Researcher: The target is the acyl carrier protein AcpXL from Pseudomonadota.

Target sequence: MTEEDIRAVFINELVKIAPDLDAQDIGEDERLQDDLGLDSMDILNLVAALHKAFGVSIPEPDYPKIATTRLAVSYLQEMQA

Starting nanobody: QVQLQESGGGLVQPGGSLTLSCAASGYDDDINADGWFRQAPGKENEGVAAIITVTGSTTYADSVKGRFTISRDNAKDTVYLRMNSLKPEDTAIYYCASSYIVKFEPPLFAYWGQGTQVTVSS

Predicted starting complex, target first:
């Protein structure tokens, strides 16, 4: 699975959680909470969706490591077995 | 509940062509990958081709590259495997499968069809 595939799946899950977002307008370095406006419940729902789509469990101490699209893609790529 | 049904299998001569179809019902928008697998007598289940639903990105087994094409018709929730230049070694039961996880490994696929026989023989 390429990095571009991981990014596309991640953005797809993100816009399902936050349907007001336009996938084309999500910058790689925009922060999910501070810039894109996700609240704590949205982050919990996103983590659950990522577990389902990637098979990756993201513990709460790791939430800073998925705080932007760029970080999340790197995290998911690294956590693949 | 996702249900998958293969069709289009049959007997074909070497060098021939065949297109398999996999019709899905109850499709879940959390499904991220569709794939074709095959099992020949006395052999392990083998991945043939896979497609990521969001990107359309495809992966093929080396033994079928250049001969087989996986595609998806989103309007019909149907996955296809177009098989050209068929060889006796392609003889197997072909299964379509769907996964929530974007990894292309048989144990990770959640839903499976019943299989369709493809026989390549003179």

Modeller: All structures and binding effects here are computed, not measured.

Researcher: Numbering sequentially along each chain, the first candidate is N32→G in the binder's CDR1. The asparagine only grazes target V9, E13 and A53. What happens?

Modeller: Predicted affinity decreases, and no reliable pose emerges. Such light contacts hardly explain it, though glycine may loosen the loop.

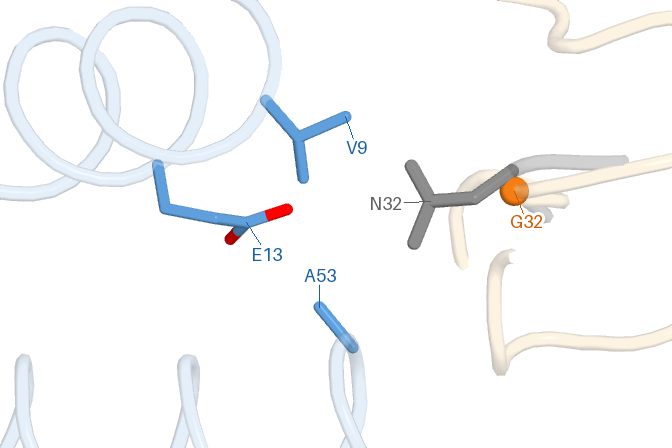
N32→G near target V9, E13 and A53, with the old side chain gray, the new one orange and target residues blue. These views use one predicted model apiece and draw its polar contacts as dashes; only those that persist from model to model count as bonds in the text.

Researcher: What about I52→T/K103→G? I52 in CDR2 rests against target M1 and D5, while K103 in CDR3 brushes target Q80.

Modeller: Again predicted affinity decreases, with the binder's placement uncertain. Threonine may offer M1 too little nonpolar surface, but the glycine could also be responsible.

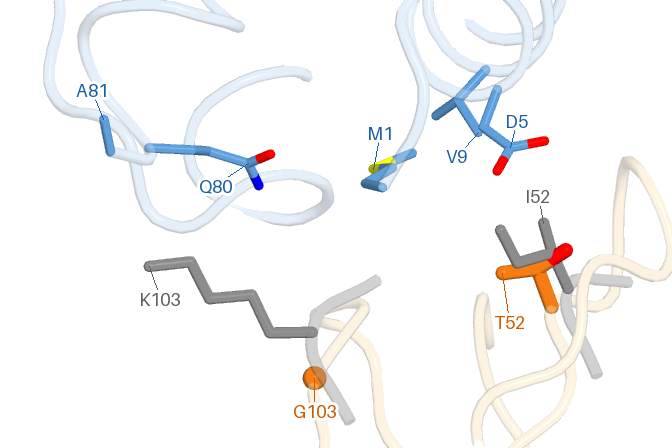
I52→T/K103→G with target M1, D5 and Q80.

Researcher: And I101→S? This CDR3 isoleucine skims target residues K52 to G55.

Modeller: Predicted affinity increases, making this the best design so far. Serine hydrogen-bonds to the backbone of target A53. Binder N32 gains a hydrogen bond to target E13, and binder V54 and V102 now touch target V9, although binder D30 stops packing against target K52. A small polar side chain probably lets the loops settle more snugly.

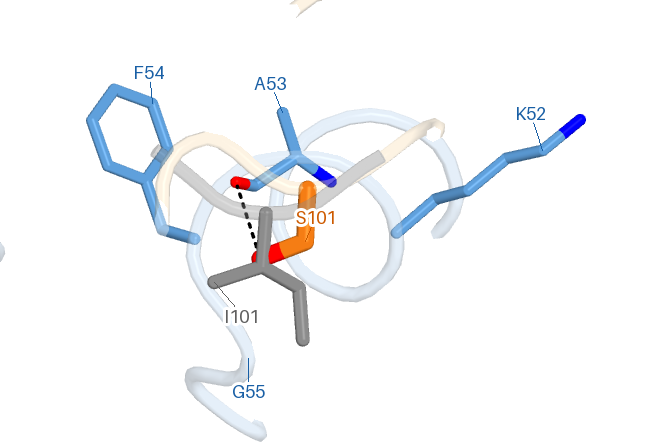
I101→S beside target K52, A53, F54 and G55.

Researcher: With S101 carried forward, consider S57→T/S101→T. S57 in CDR2 hydrogen-bonds to target D5, and S101 to the A53 backbone.

Modeller: The pair decreases predicted affinity. Both threonines keep those bonds, T57 also packs against D5, and D30 regains its packing on target K52. However, binder N32 loses its bond to E13, and binder T55 its bond to D5. The added methyl groups may nudge neighbours out of position.

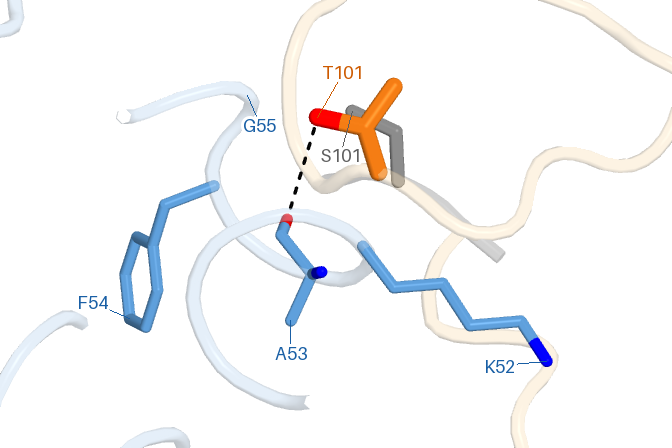
S101→T beside target K52, A53 and F54.

Researcher: How does I52→T/V54→R/S57→N fare? In CDR2, these residues respectively contact target M1 and D5, lie against V9 and N12, and bond to D5.

Modeller: Predicted affinity decreases sharply, leaving no trustworthy pose. A long, charged arginine may fit poorly where valine meets the helix, but the three changes cannot be separated.

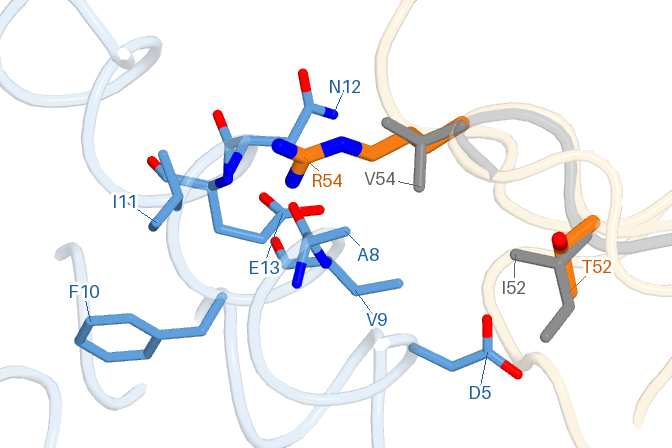
V54→R and I52→T, overlaid on the earlier design's pose, with target D5, A8, V9 and N12.

Researcher: Take S57→R alone, replacing the serine bonded to target D5.

Modeller: It brings a decrease in predicted affinity. Arginine packs against D5 and forms a salt bridge with it, but binder T55 loses its hydrogen bond there. Two short hydroxyl side chains seem to serve this aspartate better than an opposite charge does.

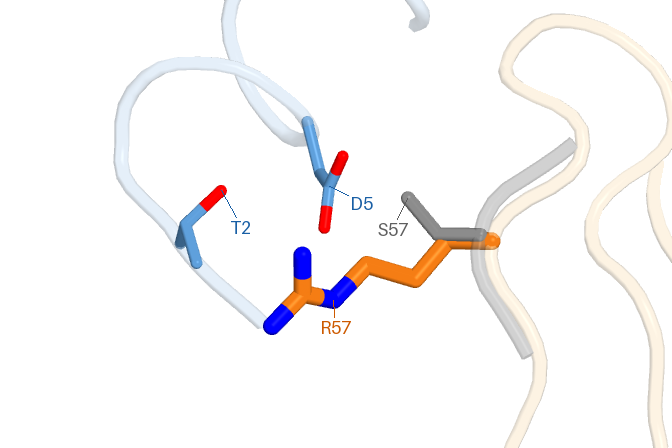
S57→R with target T2 and D5.

Researcher: Next is D30→W/V102→L. D30 in CDR1 forms salt bridges with target K16 and K52, close to the like-charged E13. V102 in CDR3 nestles against target M1, V9 and F54, with a backbone-to-backbone bond to A53.

Modeller: Predicted affinity is essentially unchanged, so neither change is kept. Tryptophan lies against target E13, K16 and I17. Leucine retains valine's contacts and adds packing on A53, while binder N32 loses its E13 bond. Extra packing and relief of charge repulsion may roughly offset the lost polar contacts.

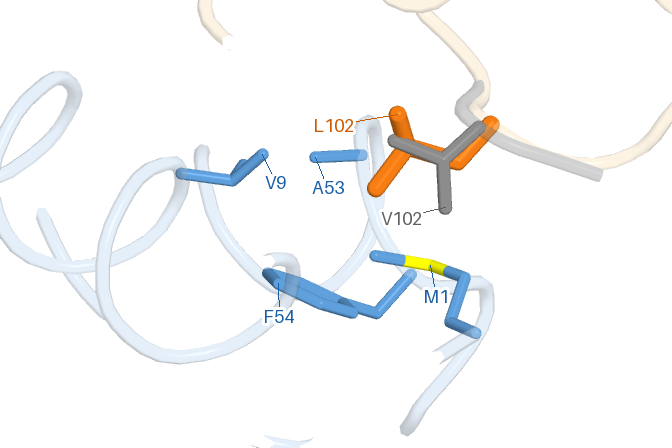
V102→L with target M1, V9, A53 and F54.

Researcher: What of Y100→D/S101→E? Y100 in CDR3 leans on target K52, and S101 bonds to the A53 backbone.

Modeller: There is a large decrease in predicted affinity, and no dependable pose. An acid near a lysine sounds attractive, but this pair removes an aromatic ring and a hydroxyl, and adds negative charge against an acidic protein. Any of these could contribute.

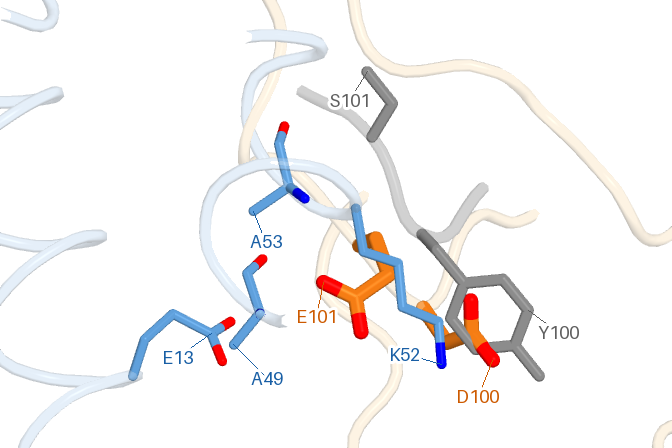
Y100→D/S101→E, overlaid on the earlier design's pose, with target E13, K52 and A53.

Researcher: And D30→N/S101→N/K103→L? D30 pairs with target K16 and K52, S101 bonds to A53, and K103 now grazes target F54.

Modeller: Together they decrease predicted affinity. N30 has a hydrogen bond to K16 in place of two salt bridges. N101 touches A53 and F54 without the backbone bond, and L103 only brushes F54 and Q80. The weakened polar contacts are a plausible cause.

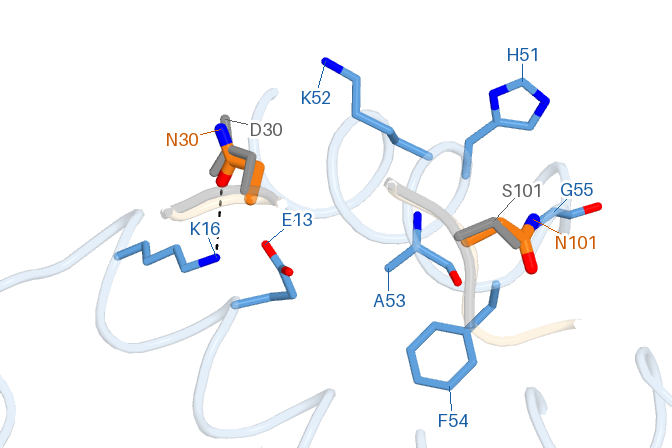
S101→N and D30→N with target E13, K16, K52, A53 and F54.

Researcher: Consider V54→Y/Y100→A/V102→Y. Binder V54 contacts target V9 and N12, Y100 contacts K52, and V102 meets M1, V9, F54 and the A53 backbone.

Modeller: Predicted affinity decreases steeply, and the pose is unresolved. Tyrosines may crowd the valine sites, while alanine would leave little to cover the lysine's hydrocarbon chain.

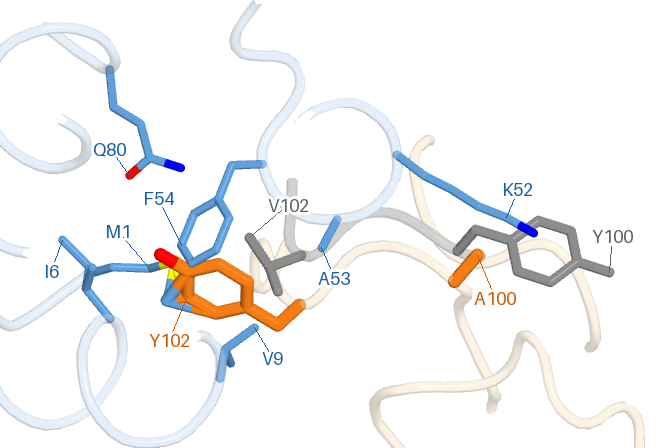
V102→Y and Y100→A with target M1, V9, K52 and F54.

Researcher: What does Y100→E/V102→S do? It replaces the ring against target K52 and the valine among M1, V9 and F54.

Modeller: It greatly decreases predicted affinity, with no convincing pose. Both replacements are polar, so lost nonpolar packing is a likely reason, though neither is tested alone.

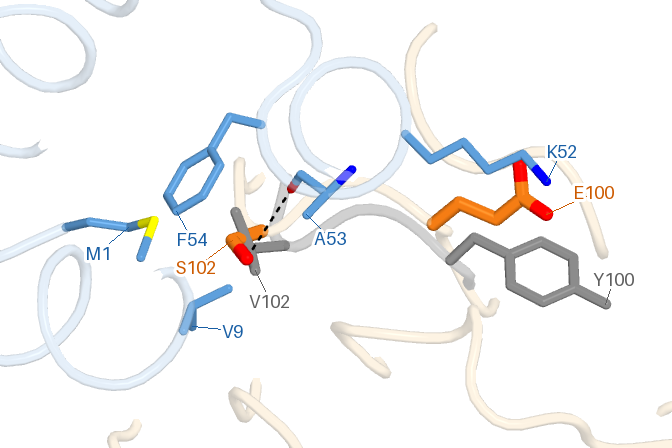
Y100→E/V102→S with target M1, V9, K52 and F54.

Researcher: How about N32→G/S101→V? These residues currently hydrogen-bond to target E13 and the A53 backbone, respectively.

Modeller: The decrease in predicted affinity is large, and the binder has no clear placement. Neither replacement can make a side-chain hydrogen bond, which may explain it.

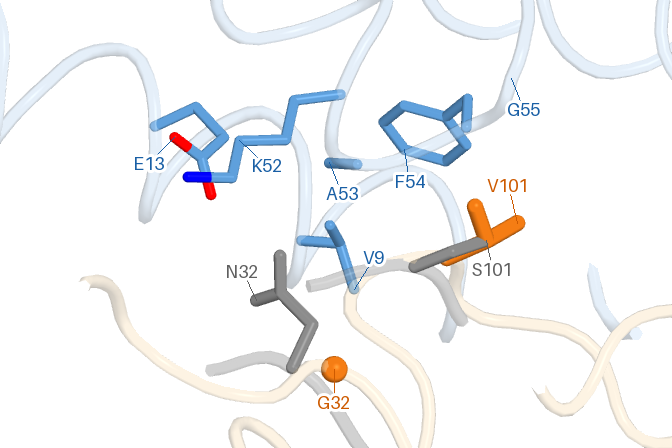
N32→G/S101→V with target V9, E13 and A53.

Researcher: And S101→L by itself, at the serine bonded to target A53?

Modeller: Predicted affinity decreases. Leucine packs against A53 and F54, and D30 against target K52, but both the serine's bond and binder N32's bond to E13 disappear. Here a small hydrogen-bond donor appears more useful than hydrophobic bulk.

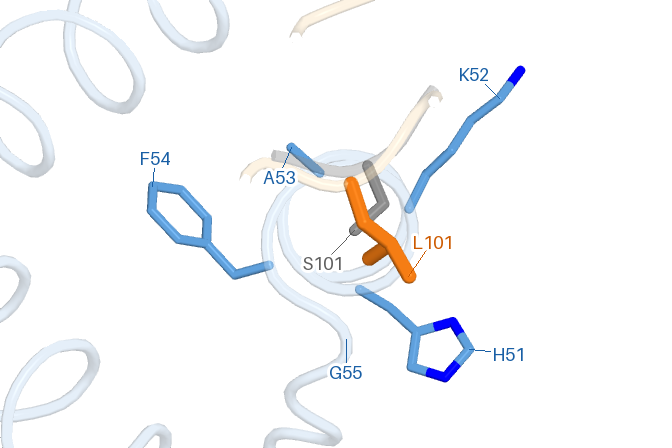
S101→L with target K52, A53, F54 and G55.

Researcher: Now A33→S/A110→K, in CDR1 and CDR3. Neither alanine touches the target consistently.

Modeller: Predicted affinity increases, and this becomes the best design so far. Neither new residue makes steady contact, so the contacts offer no explanation. Loop shape or added positive charge near an acidic target might matter.

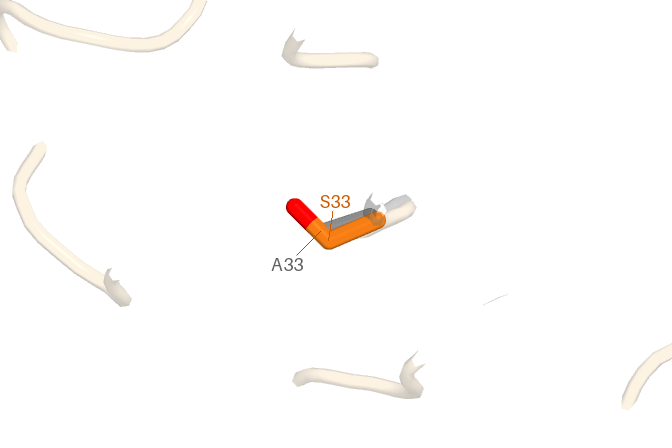
A33→S, with no target residue close enough to be drawn.

Researcher: Building on that, what about I52→L/P106→R/F109→Y? I52 rests against target M1 and D5, while the two CDR3 residues have no lasting contact.

Modeller: These increase predicted affinity and are carried forward as the best design so far. L52 touches the same partners, and R106 and Y109 still make no steady contact. Leucine's shape or arginine's charge could help, but no single change can be credited.

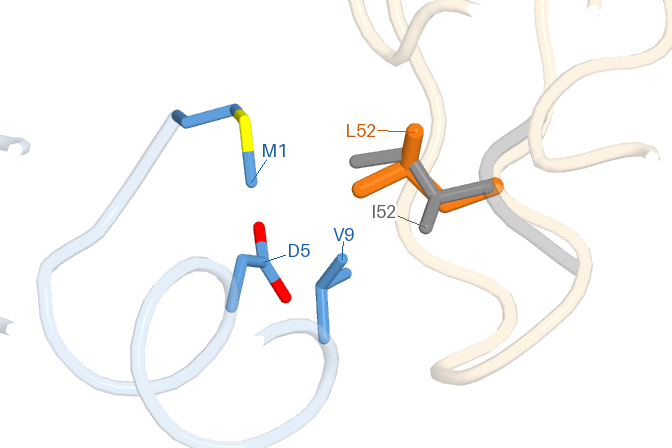
I52→L with target M1, D5 and V9.

Researcher: And V54→L/T55→K/V102→M? V54 lies against target A8, V9 and N12, and T55 packs against and bonds to D5. V102 holds M1, V9, F54 and the A53 backbone.

Modeller: Predicted affinity decreases markedly. L54 loses A8, and K55 leaves D5 for A8. M102 keeps valine's contacts and reaches D5, while binder L52 loses M1. The longer side chains probably disturb CDR2's close fit.

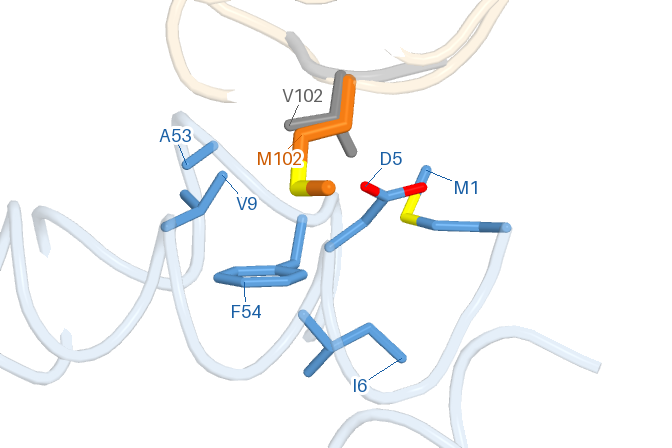
V102→M with target M1, D5, V9 and F54.

Researcher: Which design comes out best overall?

Modeller: The one carrying A33→S/I52→L/I101→S/P106→R/F109→Y/A110→K. Its predicted affinity is far higher than the starting design's, and its modelled interface is confident.

Final sequence: QVQLQESGGGLVQPGGSLTLSCAASGYDDDINSDGWFRQAPGKENEGVAAILTVTGSTTYADSVKGRFTISRDNAKDTVYLRMNSLKPEDTAIYYCASSYSVKFERPLYKYWGQGTQVTVSS

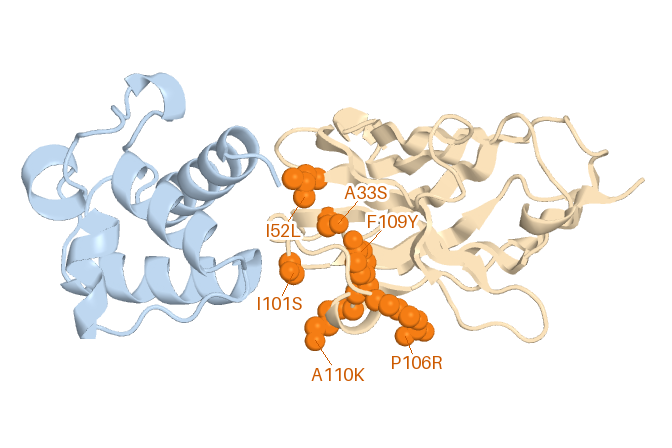
The final complex, with the target pale blue, the binder pale orange and side chains that differ from the start as orange spheres.

Researcher: What does this target want from a binder?

Modeller: The predictions favor compact nonpolar side chains at binder positions 52, 54 and 102, covering target M1, A8, V9 and F54, with Y100 against target K52. They favor short hydroxyl residues, T55 and S57, at target D5, and serine at 101 beside the A53 backbone. Binder D29's backbone bonds to target K16, and D30 pairs with K16 and K52, though tryptophan there is tolerated alongside V102→L.

They argue against glycine at 32, arginine at 57 and leucine at 101, each tested alone. Evidence from combined changes also cautions against acids at 100 and 101, larger residues at 54 and 55, and serine or tyrosine at 102.